A binder at this site on a DUF4160 domain-containing protein from Campylobacterales must cover a small hydrophobic patch between a loop and a helix. It must also accommodate the glutamates and exposed backbone groups around that patch, which are costly to shield from water without hydrogen-bond partners.

Target sequence: MNLPTVLRVDGFRFFFFSDEHLPIHIHVEKGDGYMRVELETFKVTKKYKLSTNDEKKILALIEEHQHELMGAWHEYFNC

Starting nanobody (VHH) sequence: EVQLVESGGGLVQAGGSLRLSCVASGIIIKDRIMAWYRQPPGNERDWVATIFTDTINYADSVKGRFTVSRDNAKNTLYLQMNSLEPEDTATYYCWDNANNIWGQGTLVTVSS

This is the structural model for those sequences.
């Protein structure tokens, strides 16, 4: 269920799954590492093989690109 | 030890205003992801608002009425609540993302 990459920055790949529903989750991977974040609340709902430094970087990138990520979600899921 | 202590709750008439405070200890709140949640009586905890460095996101039900701010000198997060409605009645909780820590909450009751 890999979906097209929405954003690729600093070795992180940001994407959605094909069966997403509210609240909006952004999925992020780097190598074997993975993180899932609720886009509006910034709540980290899953984290695997990512350092604290990687987590901080991902959250900052989500804040910086939030409008782009929100726009991509709405465009993909046509809601 | 990280602690969040909410205060400022109380009884207020519909249409009124109230400001909640969340005093943090054990962390420096500057530039942290922090949020307000609320739990109406007999219901689940609902998201109210989240603040990060340059971003404040609000739940649709409170947009335009509630404002989040922080005072870094006092290490305190605020929730300004205006145009209060009976549906805003809830226990309000402060949350710190990094530690997944909640305060004990402060009760807001809005009467008509």
């Amino acid at each position: 269920m890999n979906l097209p990459t929405v954003l690729r920055v600093d070795g992180f790949r940001f994407f959605f799954f094909s069966d997403e529903h509210l609240p909006i989750h952004i999925h992020v991977e780097k190598g074997d590492g993975y993180m899932r974040v609720e886009l509006e609340t910034f709540k980290v709902t899953k984290k695997y093989k990512l350092s604290t430094n990687d987590e901080k970087k991902i959250l900052a990138l989500i804040e910086e690109h939030q409008h782009e990520l929100m726009g991509a979600w709405h465009e993909y899921f046509n809601c | 030890e990280v602690q969040l202590v909410e205060s400022g709750g109380g009884l207020v008439q519909a249409g009124g205003s109230l400001r909640l405070s969340c005093v943090a200890s054990g962390i420096i709140i500057k530039d942290r992801i922090m949020a307000w949640y609320r739990q109406p009586p007999g219901n689940e905890r609902d998201w109210v608002a989240t603040i990060f460095t340059d971003t404040i996101n609000y739940a649709d039900s409170v947009k335009g009425r509630f404002t989040v701010s922080r005072d870094n000198a006092k290490n305190t997060l605020y929730l300004q609540m205006n145009s209060l409605e009976p549906e805003d009645t809830a226990t309000y909780y402060c949350w710190d993302n990094a530690n997944n820590i909640w305060g004990q909450g402060t009760l807001v009751t809005v009467s008509s």

All structures and binding changes described here are computational predictions, not experimental observations. Numbering is sequential along each chain and follows no antibody scheme. Every mutation is in the binder, and each mutant is made from and compared with the best design so far, the incumbent.

At the start, binder I33 in CDR1 and F52 in CDR2 cover target F42 and L59. The backbone of binder residues 53 to 55 hydrogen-bonds to target E63 on the helix, while binder W47, T50, N57, W95 and N97 line the target loop from E40 to K43.

## Mutant 1: F52H, D54N, N97I

F52 rests on target F42, L59, A60 and E63, the D54 backbone bonds to target E63, and N97 bonds to the target F42 backbone. The mutant ranks far worse and has no reliable bound pose. Lost hydrophobic cover and the inability of isoleucine's side chain to hydrogen-bond are plausible causes, but cannot be separated.

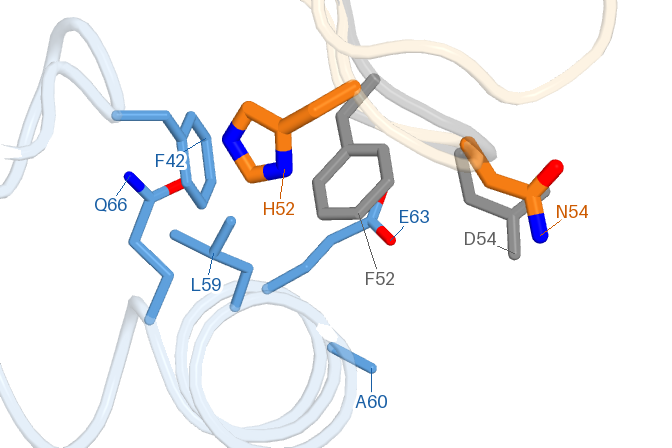
F52H and D54N overlaid on the incumbent's pose near target F42, L59 and E63, with old side chains gray, new ones orange and target residues blue. Here and below, any dashes link polar atoms that lie close in one sampled model; the text follows the consensus of the predictions, so the two can differ.

## Mutant 2: D54L, N57D

D54 engages target E63 through its backbone, while N57 hydrogen-bonds to target Q66 and the E40 backbone. This pair is expected to make a much weaker binder, and the model cannot place it with confidence. Aspartate preserves asparagine's shape but gives up its donor group and brings negative charge near target E40, which may be responsible.

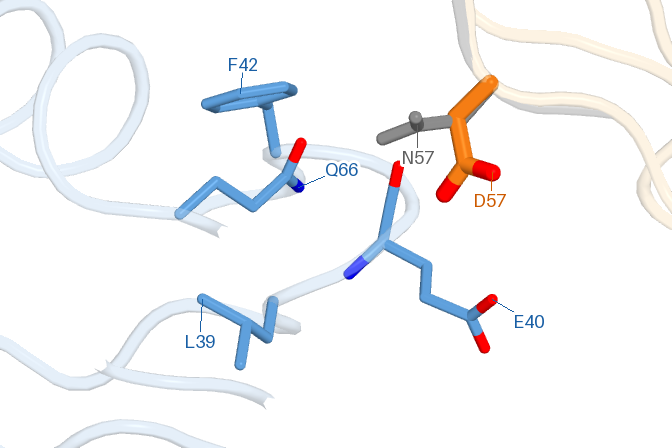
N57D overlaid on the incumbent's pose beside target L39, E40, F42 and Q66.

## Mutant 3: D54R

D54, whose contact is a backbone hydrogen bond to target E63, now changes alone. The mutant ranks far better and becomes the incumbent. R54 keeps that bond, while binder T50 gains contact with target F42 and binder N57 with target E40. No salt bridge appears, so the likely benefit is longer-range: a positive charge replaces a negative one near target E63 and E64.

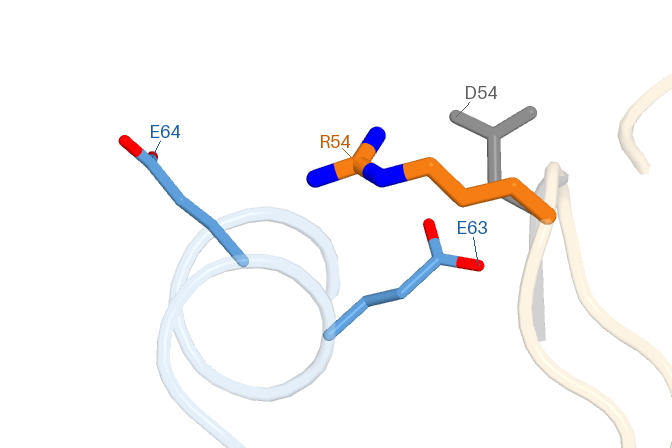
D54R beside target E63 and E64.

## Mutant 4: I33A, F52K, T55K

I33 and F52 share the target's F42 and L59 patch, and T55 both touches and hydrogen-bonds to target E63. Much weaker binding is predicted, with no dependable pose. Shrinking one hydrophobic residue and charging the other probably costs more than lysines can recover from nearby glutamates.

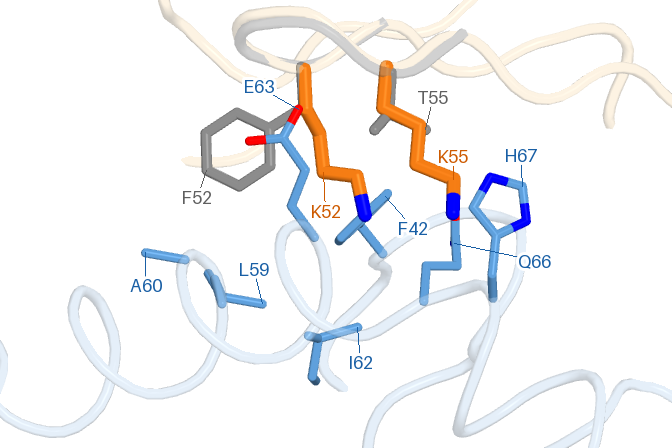
F52K and T55K overlaid on the incumbent's pose near target F42, L59, E63 and Q66.

## Mutant 5: I33N, R54L

I33 lies against target F42 and L59, and the R54 backbone bonds to target E63. The result ranks far below the incumbent, and its placement is uncertain. Either mutation could contribute, since one puts an amide against a nonpolar surface and the other removes the apparently useful positive charge.

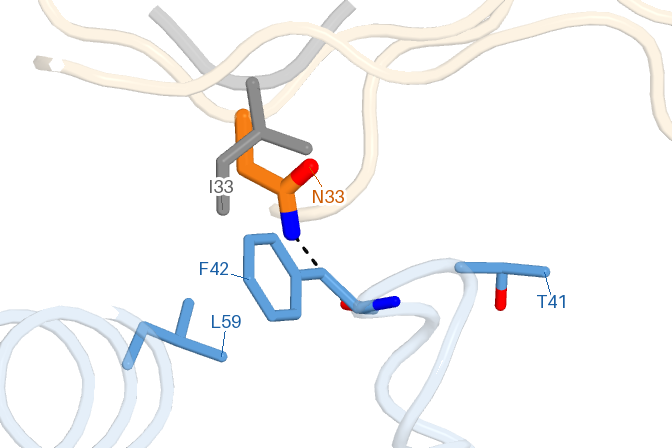
I33N beside target T41, F42 and L59.

## Mutant 6: F52G, R54Y, I56T

F52 covers the hydrophobic patch, R54 bonds to target E63 through its backbone, and I56 has no persistent target contact. The mutant is expected to be a far weaker binder. Y54 keeps the backbone bond and leans on target E63 and E64, but G52 only grazes E63. Binder T50 loses target F42, and binder T53 loses a hydrogen bond to E63. The tyrosine's contacts seem unable to compensate for uncovering the patch.

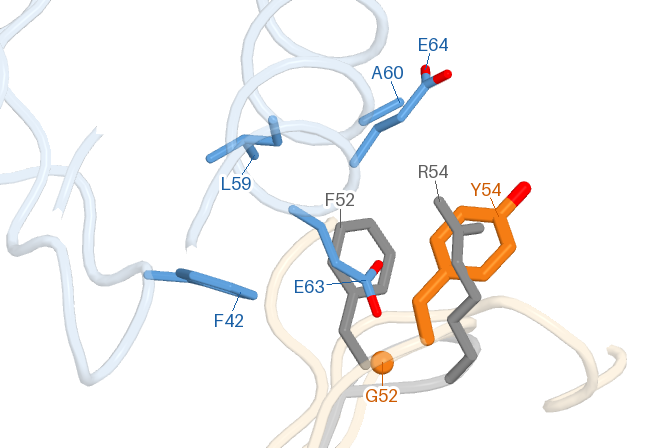
F52G and R54Y with target F42, L59, A60, E63 and E64.

## Mutant 7: F52Y, T55L, N57F

F52 sits on the patch, T55 hydrogen-bonds to target E63, and N57 links target E40 and Q66. This combination ranks far worse, and no convincing complex emerges. Leucine and phenylalanine cannot supply the former side-chain hydrogen bonds, and the added bulk may crowd the interface.

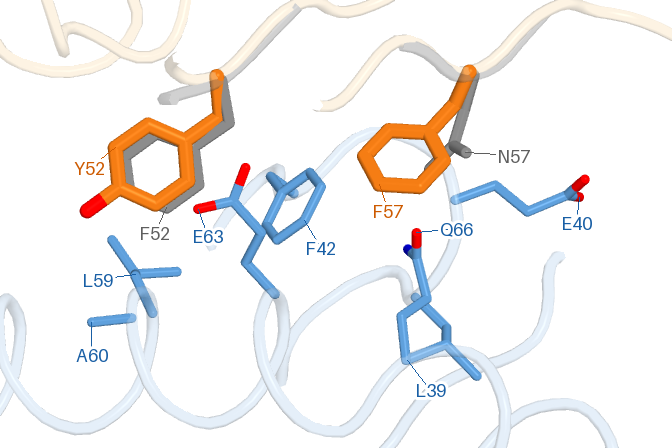
F52Y and N57F overlaid on the incumbent's pose near target E40, F42, L59, E63 and Q66.

## Mutant 8: I33F, T50N, N97K

I33 contacts target F42 and L59, while T50 and N97 hydrogen-bond to the target backbone at T41 and F42, respectively. A much weaker binder is expected, with no trustworthy pose. A ring may be too large at position 33, and the other mutations may misalign the bonds to the loop.

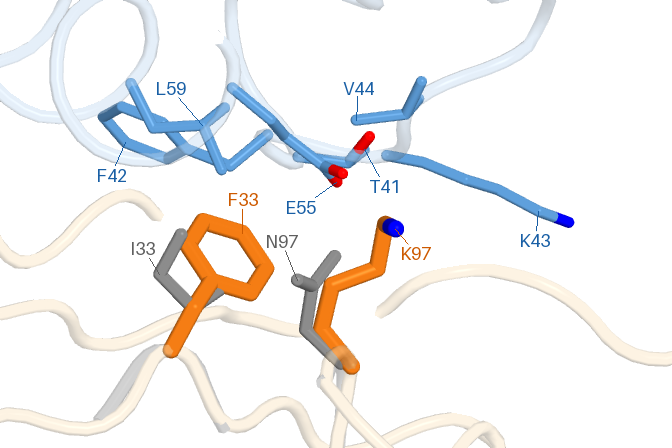
I33F and N97K overlaid on the incumbent's pose near target F42, K43, V44, E55 and L59.

## Mutant 9: N57S

N57 touches target E40 and hydrogen-bonds to its backbone and to target Q66. With serine here, the design ranks worse. S57 only brushes those residues, and binder T50 loses contact with target F42. Serine is polar but probably too short to bridge loop and helix.

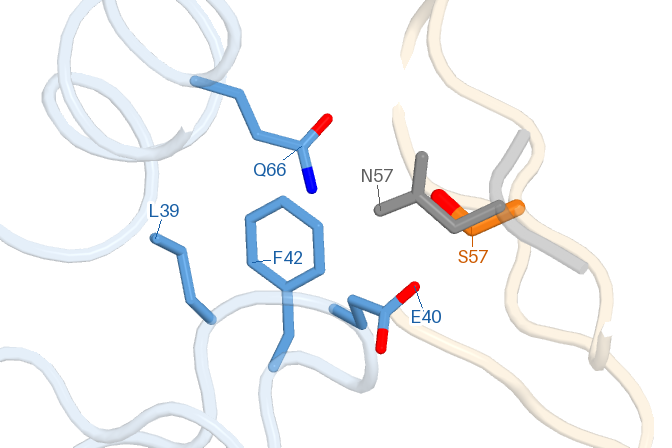
N57S among target L39, E40, F42 and Q66.

## Mutant 10: N57A

The same asparagine, bridging target E40 and Q66, becomes alanine. The mutant ranks far worse. A57 retains only a glancing contact with E40, and target F42 gains contact with binder T55 while losing binder T50. The steeper fall than with serine suggests that polarity matters here as well as reach.

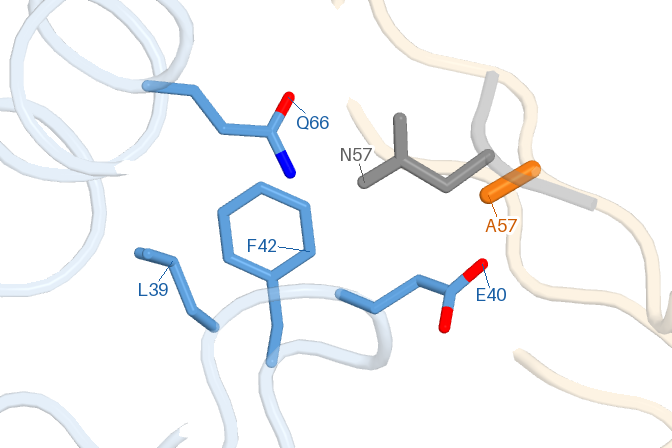
N57A among target L39, E40, F42 and Q66.

## Mutant 11: T50K, F52I, N57I

T50 and N57 bond to the target backbone at T41 and E40, respectively, and F52 covers the adjoining patch. Predicted binding is far weaker, and the pose is unresolved. A long lysine and a nonpolar residue at 57 probably disrupt the bonds to the loop, so little can be concluded about F52I itself.

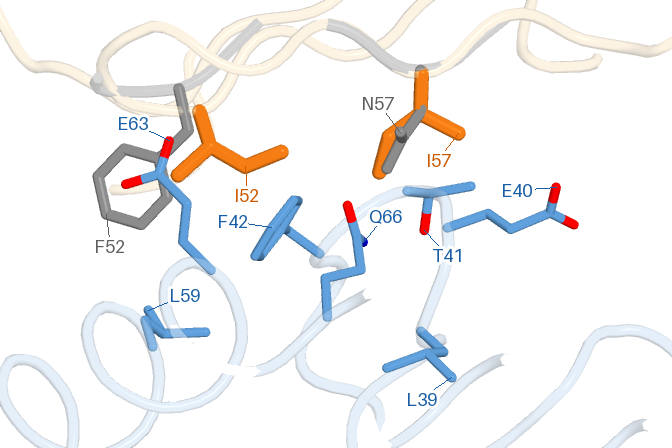
F52I and N57I overlaid on the incumbent's pose near target E40, F42, L59, E63 and Q66.

## Mutant 12: N57K

Lysine replaces the amide that bonds to target Q66 and the E40 backbone. This mutation alone is expected to give a much weaker binder, with no reliable pose. Although target E40 is acidic, the position seems to need a compact hydrogen-bonding group more than a positive charge.

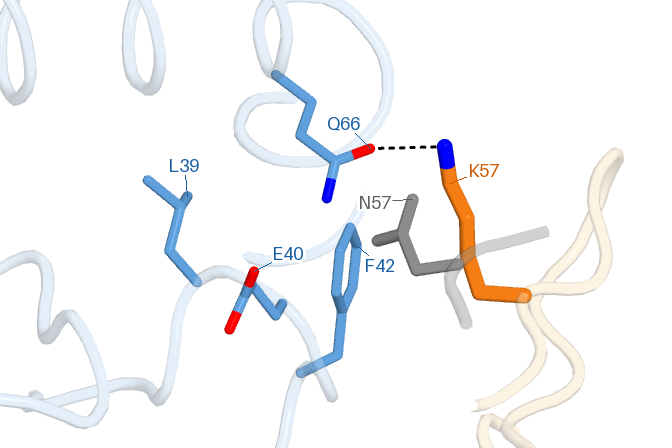
N57K among target L39, E40, F42 and Q66.

## Mutant 13: F52V, T53P

F52 contacts target F42, L59, A60 and E63, and T53 bonds to E63 through both backbone and side chain. The mutant ranks better, and both mutations are carried forward. V52 retains target F42 and E63, P53 only grazes E63, and binder N57 no longer rests against target E40. These diminished contacts do not explain the gain. Proline may stiffen CDR2 in a suitable shape, but neither mutation is tested alone.

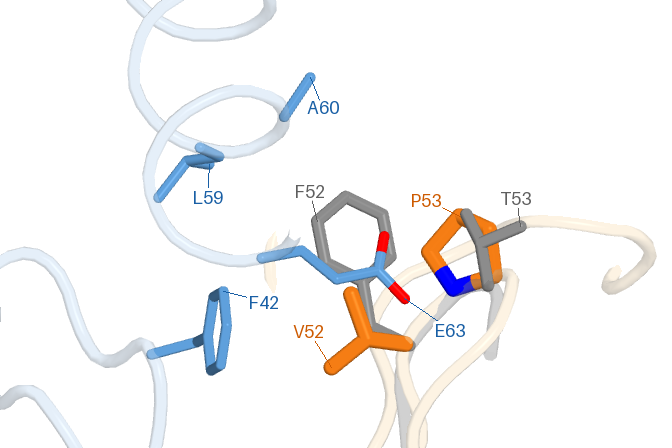
F52V and T53P with target F42, L59, A60 and E63.

## Mutant 14: I33V, T50S, T55N

I33 lies on target F42 and L59, T50 on target T41 and F42, and T55 on target E63. Together the mutations rank far worse. V33 scarcely reaches the patch, S50 keeps T41 but loses F42, and N55 keeps only its backbone bond to E63. Binder N57 gains a bond to target Q66, evidently unsteady in the incumbent, yet the small losses of fit seem to outweigh it.

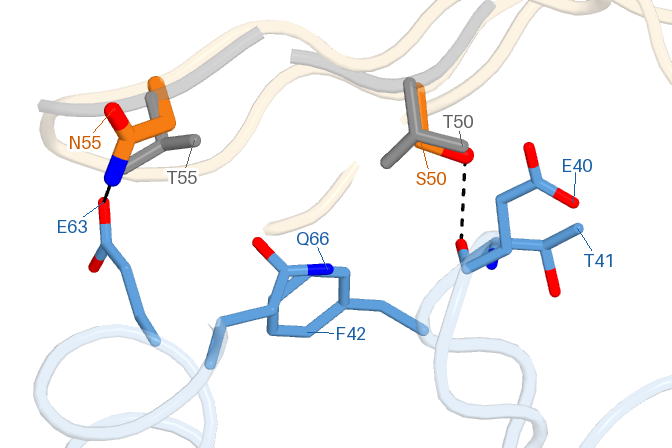
T50S and T55N with target E40, T41, F42, E63 and Q66.

## Mutant 15: W95K

W95 in CDR3 lies against target K43. Its replacement is expected to yield a weaker binder. K95 finds no lasting contact, although binder N97 gains a bond to the target T41 backbone. An aromatic face suits lysine's aliphatic chain and charged tip, whereas another lysine is probably repelled.

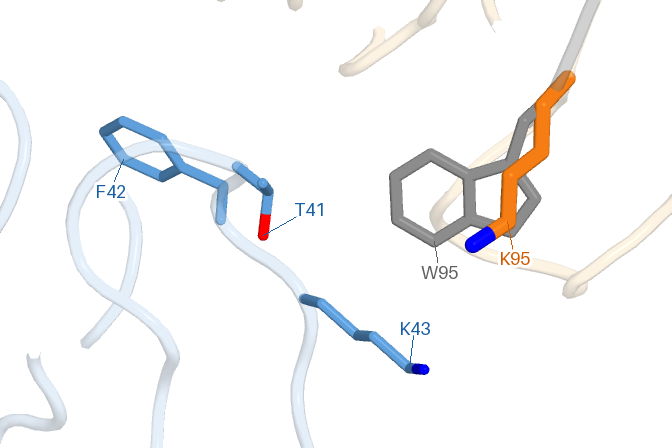
W95K beside target T41, F42 and K43.

## Mutant 16: V52L

V52 touches target F42 and E63. Leucine ranks better, making this mutant the incumbent. L52 has the same partners, and binder T55 and N57 gain hydrogen bonds to target Q66. Packing is lost between binder T50 and target F42, and between binder T55 and target E63. The longer side chain may seat CDR2 more favorably against the helix.

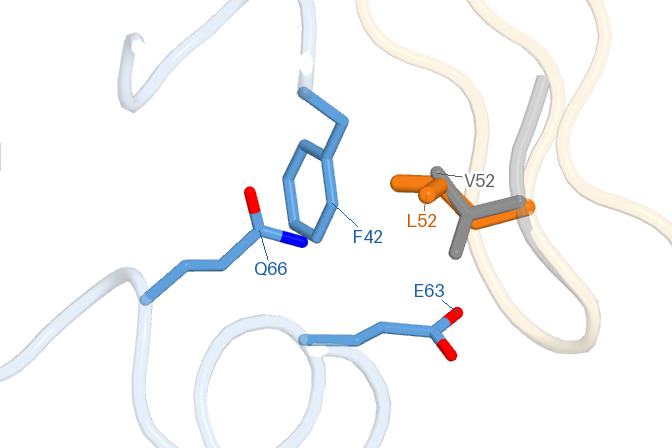
V52L beside target F42, E63 and Q66.

## Mutant 17: D31N, T55H, N97Q

D31 in CDR1 has no stable target contact, T55 hydrogen-bonds to target E63 and Q66, and N97 bonds to the target F42 backbone. The mutant is expected to be a stronger binder, and all three mutations are kept. H55 gives up the Q66 bond but lies against E63 while preserving the bonds to it, and Q97 still bonds to F42. Histidine's added contact or the removal of a negative charge at 31 could help, though their shares are unknown.

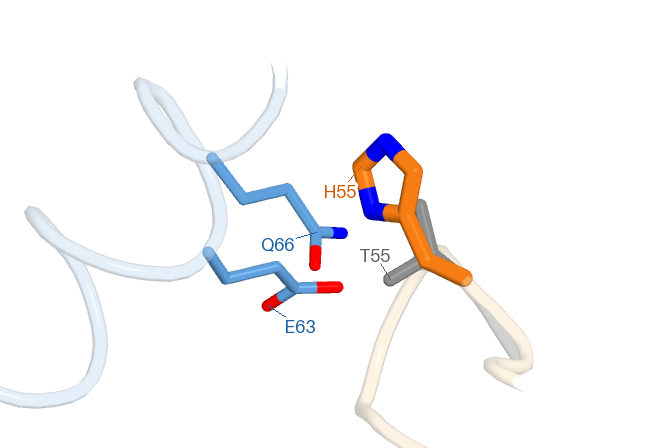
T55H beside target E63 and Q66.

## Mutant 18: T50L, P53Y, R54N

T50 touches target T41 and bonds to its backbone, P53 now rests on target E63, and the R54 backbone bonds to E63. The design ranks far worse and lacks a credible pose. It surrenders a hydroxyl, a loop constraint and a positive charge, any of which may matter.

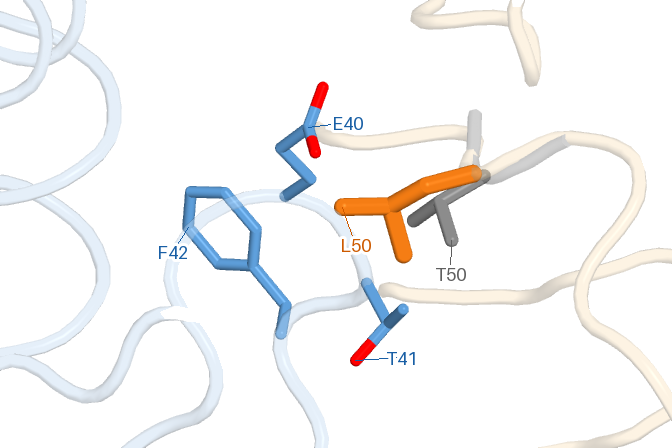
T50L overlaid on the incumbent's pose near target E40, T41 and F42.

## Mutant 19: I33R, N57D, W95Y

I33 covers target F42 and L59, N57 bridges target E40 and Q66, and W95 meets target K43. A far weaker binder is predicted, with no well-defined complex. Charge on the hydrophobic patch and loss of the donor at 57 are likelier causes than the aromatic exchange, although none is isolated.

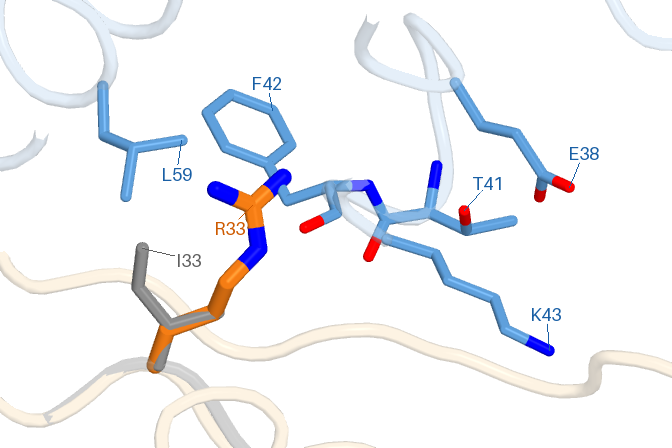
I33R overlaid on the incumbent's pose near target T41, F42, K43 and L59.

## The final design and what the site favors

Mutant 17 is the best design overall and ranks far better than the start, with a confidently predicted interface. It carries D31N, F52L, T53P, D54R, T55H and N97Q.

Final sequence: EVQLVESGGGLVQAGGSLRLSCVASGIIIKNRIMAWYRQPPGNERDWVATILPRHINYADSVKGRFTVSRDNAKNTLYLQMNSLEPEDTATYYCWDQANNIWGQGTLVTVSS

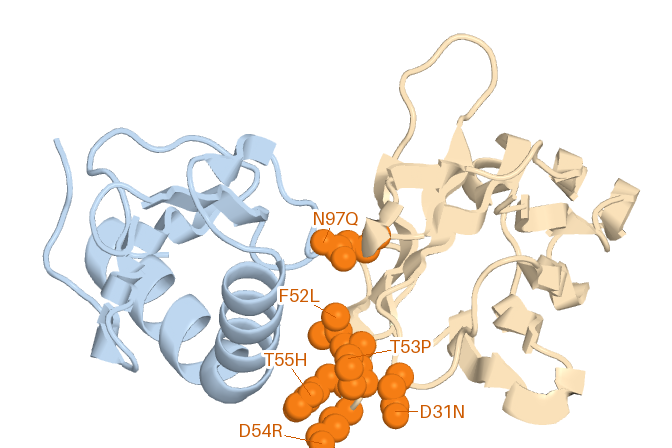
The final complex, with the target pale blue, the binder pale orange and side chains that differ from the start as orange spheres.

The predictions favor medium-sized aliphatic side chains over the target's hydrophobic patch: isoleucine at binder position 33 against F42 and L59, and leucine at 52 against F42. Around target E63, they favor a CDR2 turn that offers backbone hydrogen bonds, with arginine much preferred to aspartate at 54. Proline at 53 and histidine at 55 fit this turn, though each is supported only in combination with other mutations.

Along the target loop, the preferred binder has tryptophans at 47 (never varied) and 95, and polar side chains that reach the target backbone: threonine at 50, asparagine at 57 and an amide at 97. The evidence is clearest at 57, where serine, alanine and lysine each rank worse. Designs with polar or very small residues at 33 or 52, or larger ones at 50, also fare poorly, always alongside other mutations. Despite the site's acidity, the predictions argue against adding positive charge where it displaces a specific contact, as lysine does at binder positions 57 and 95.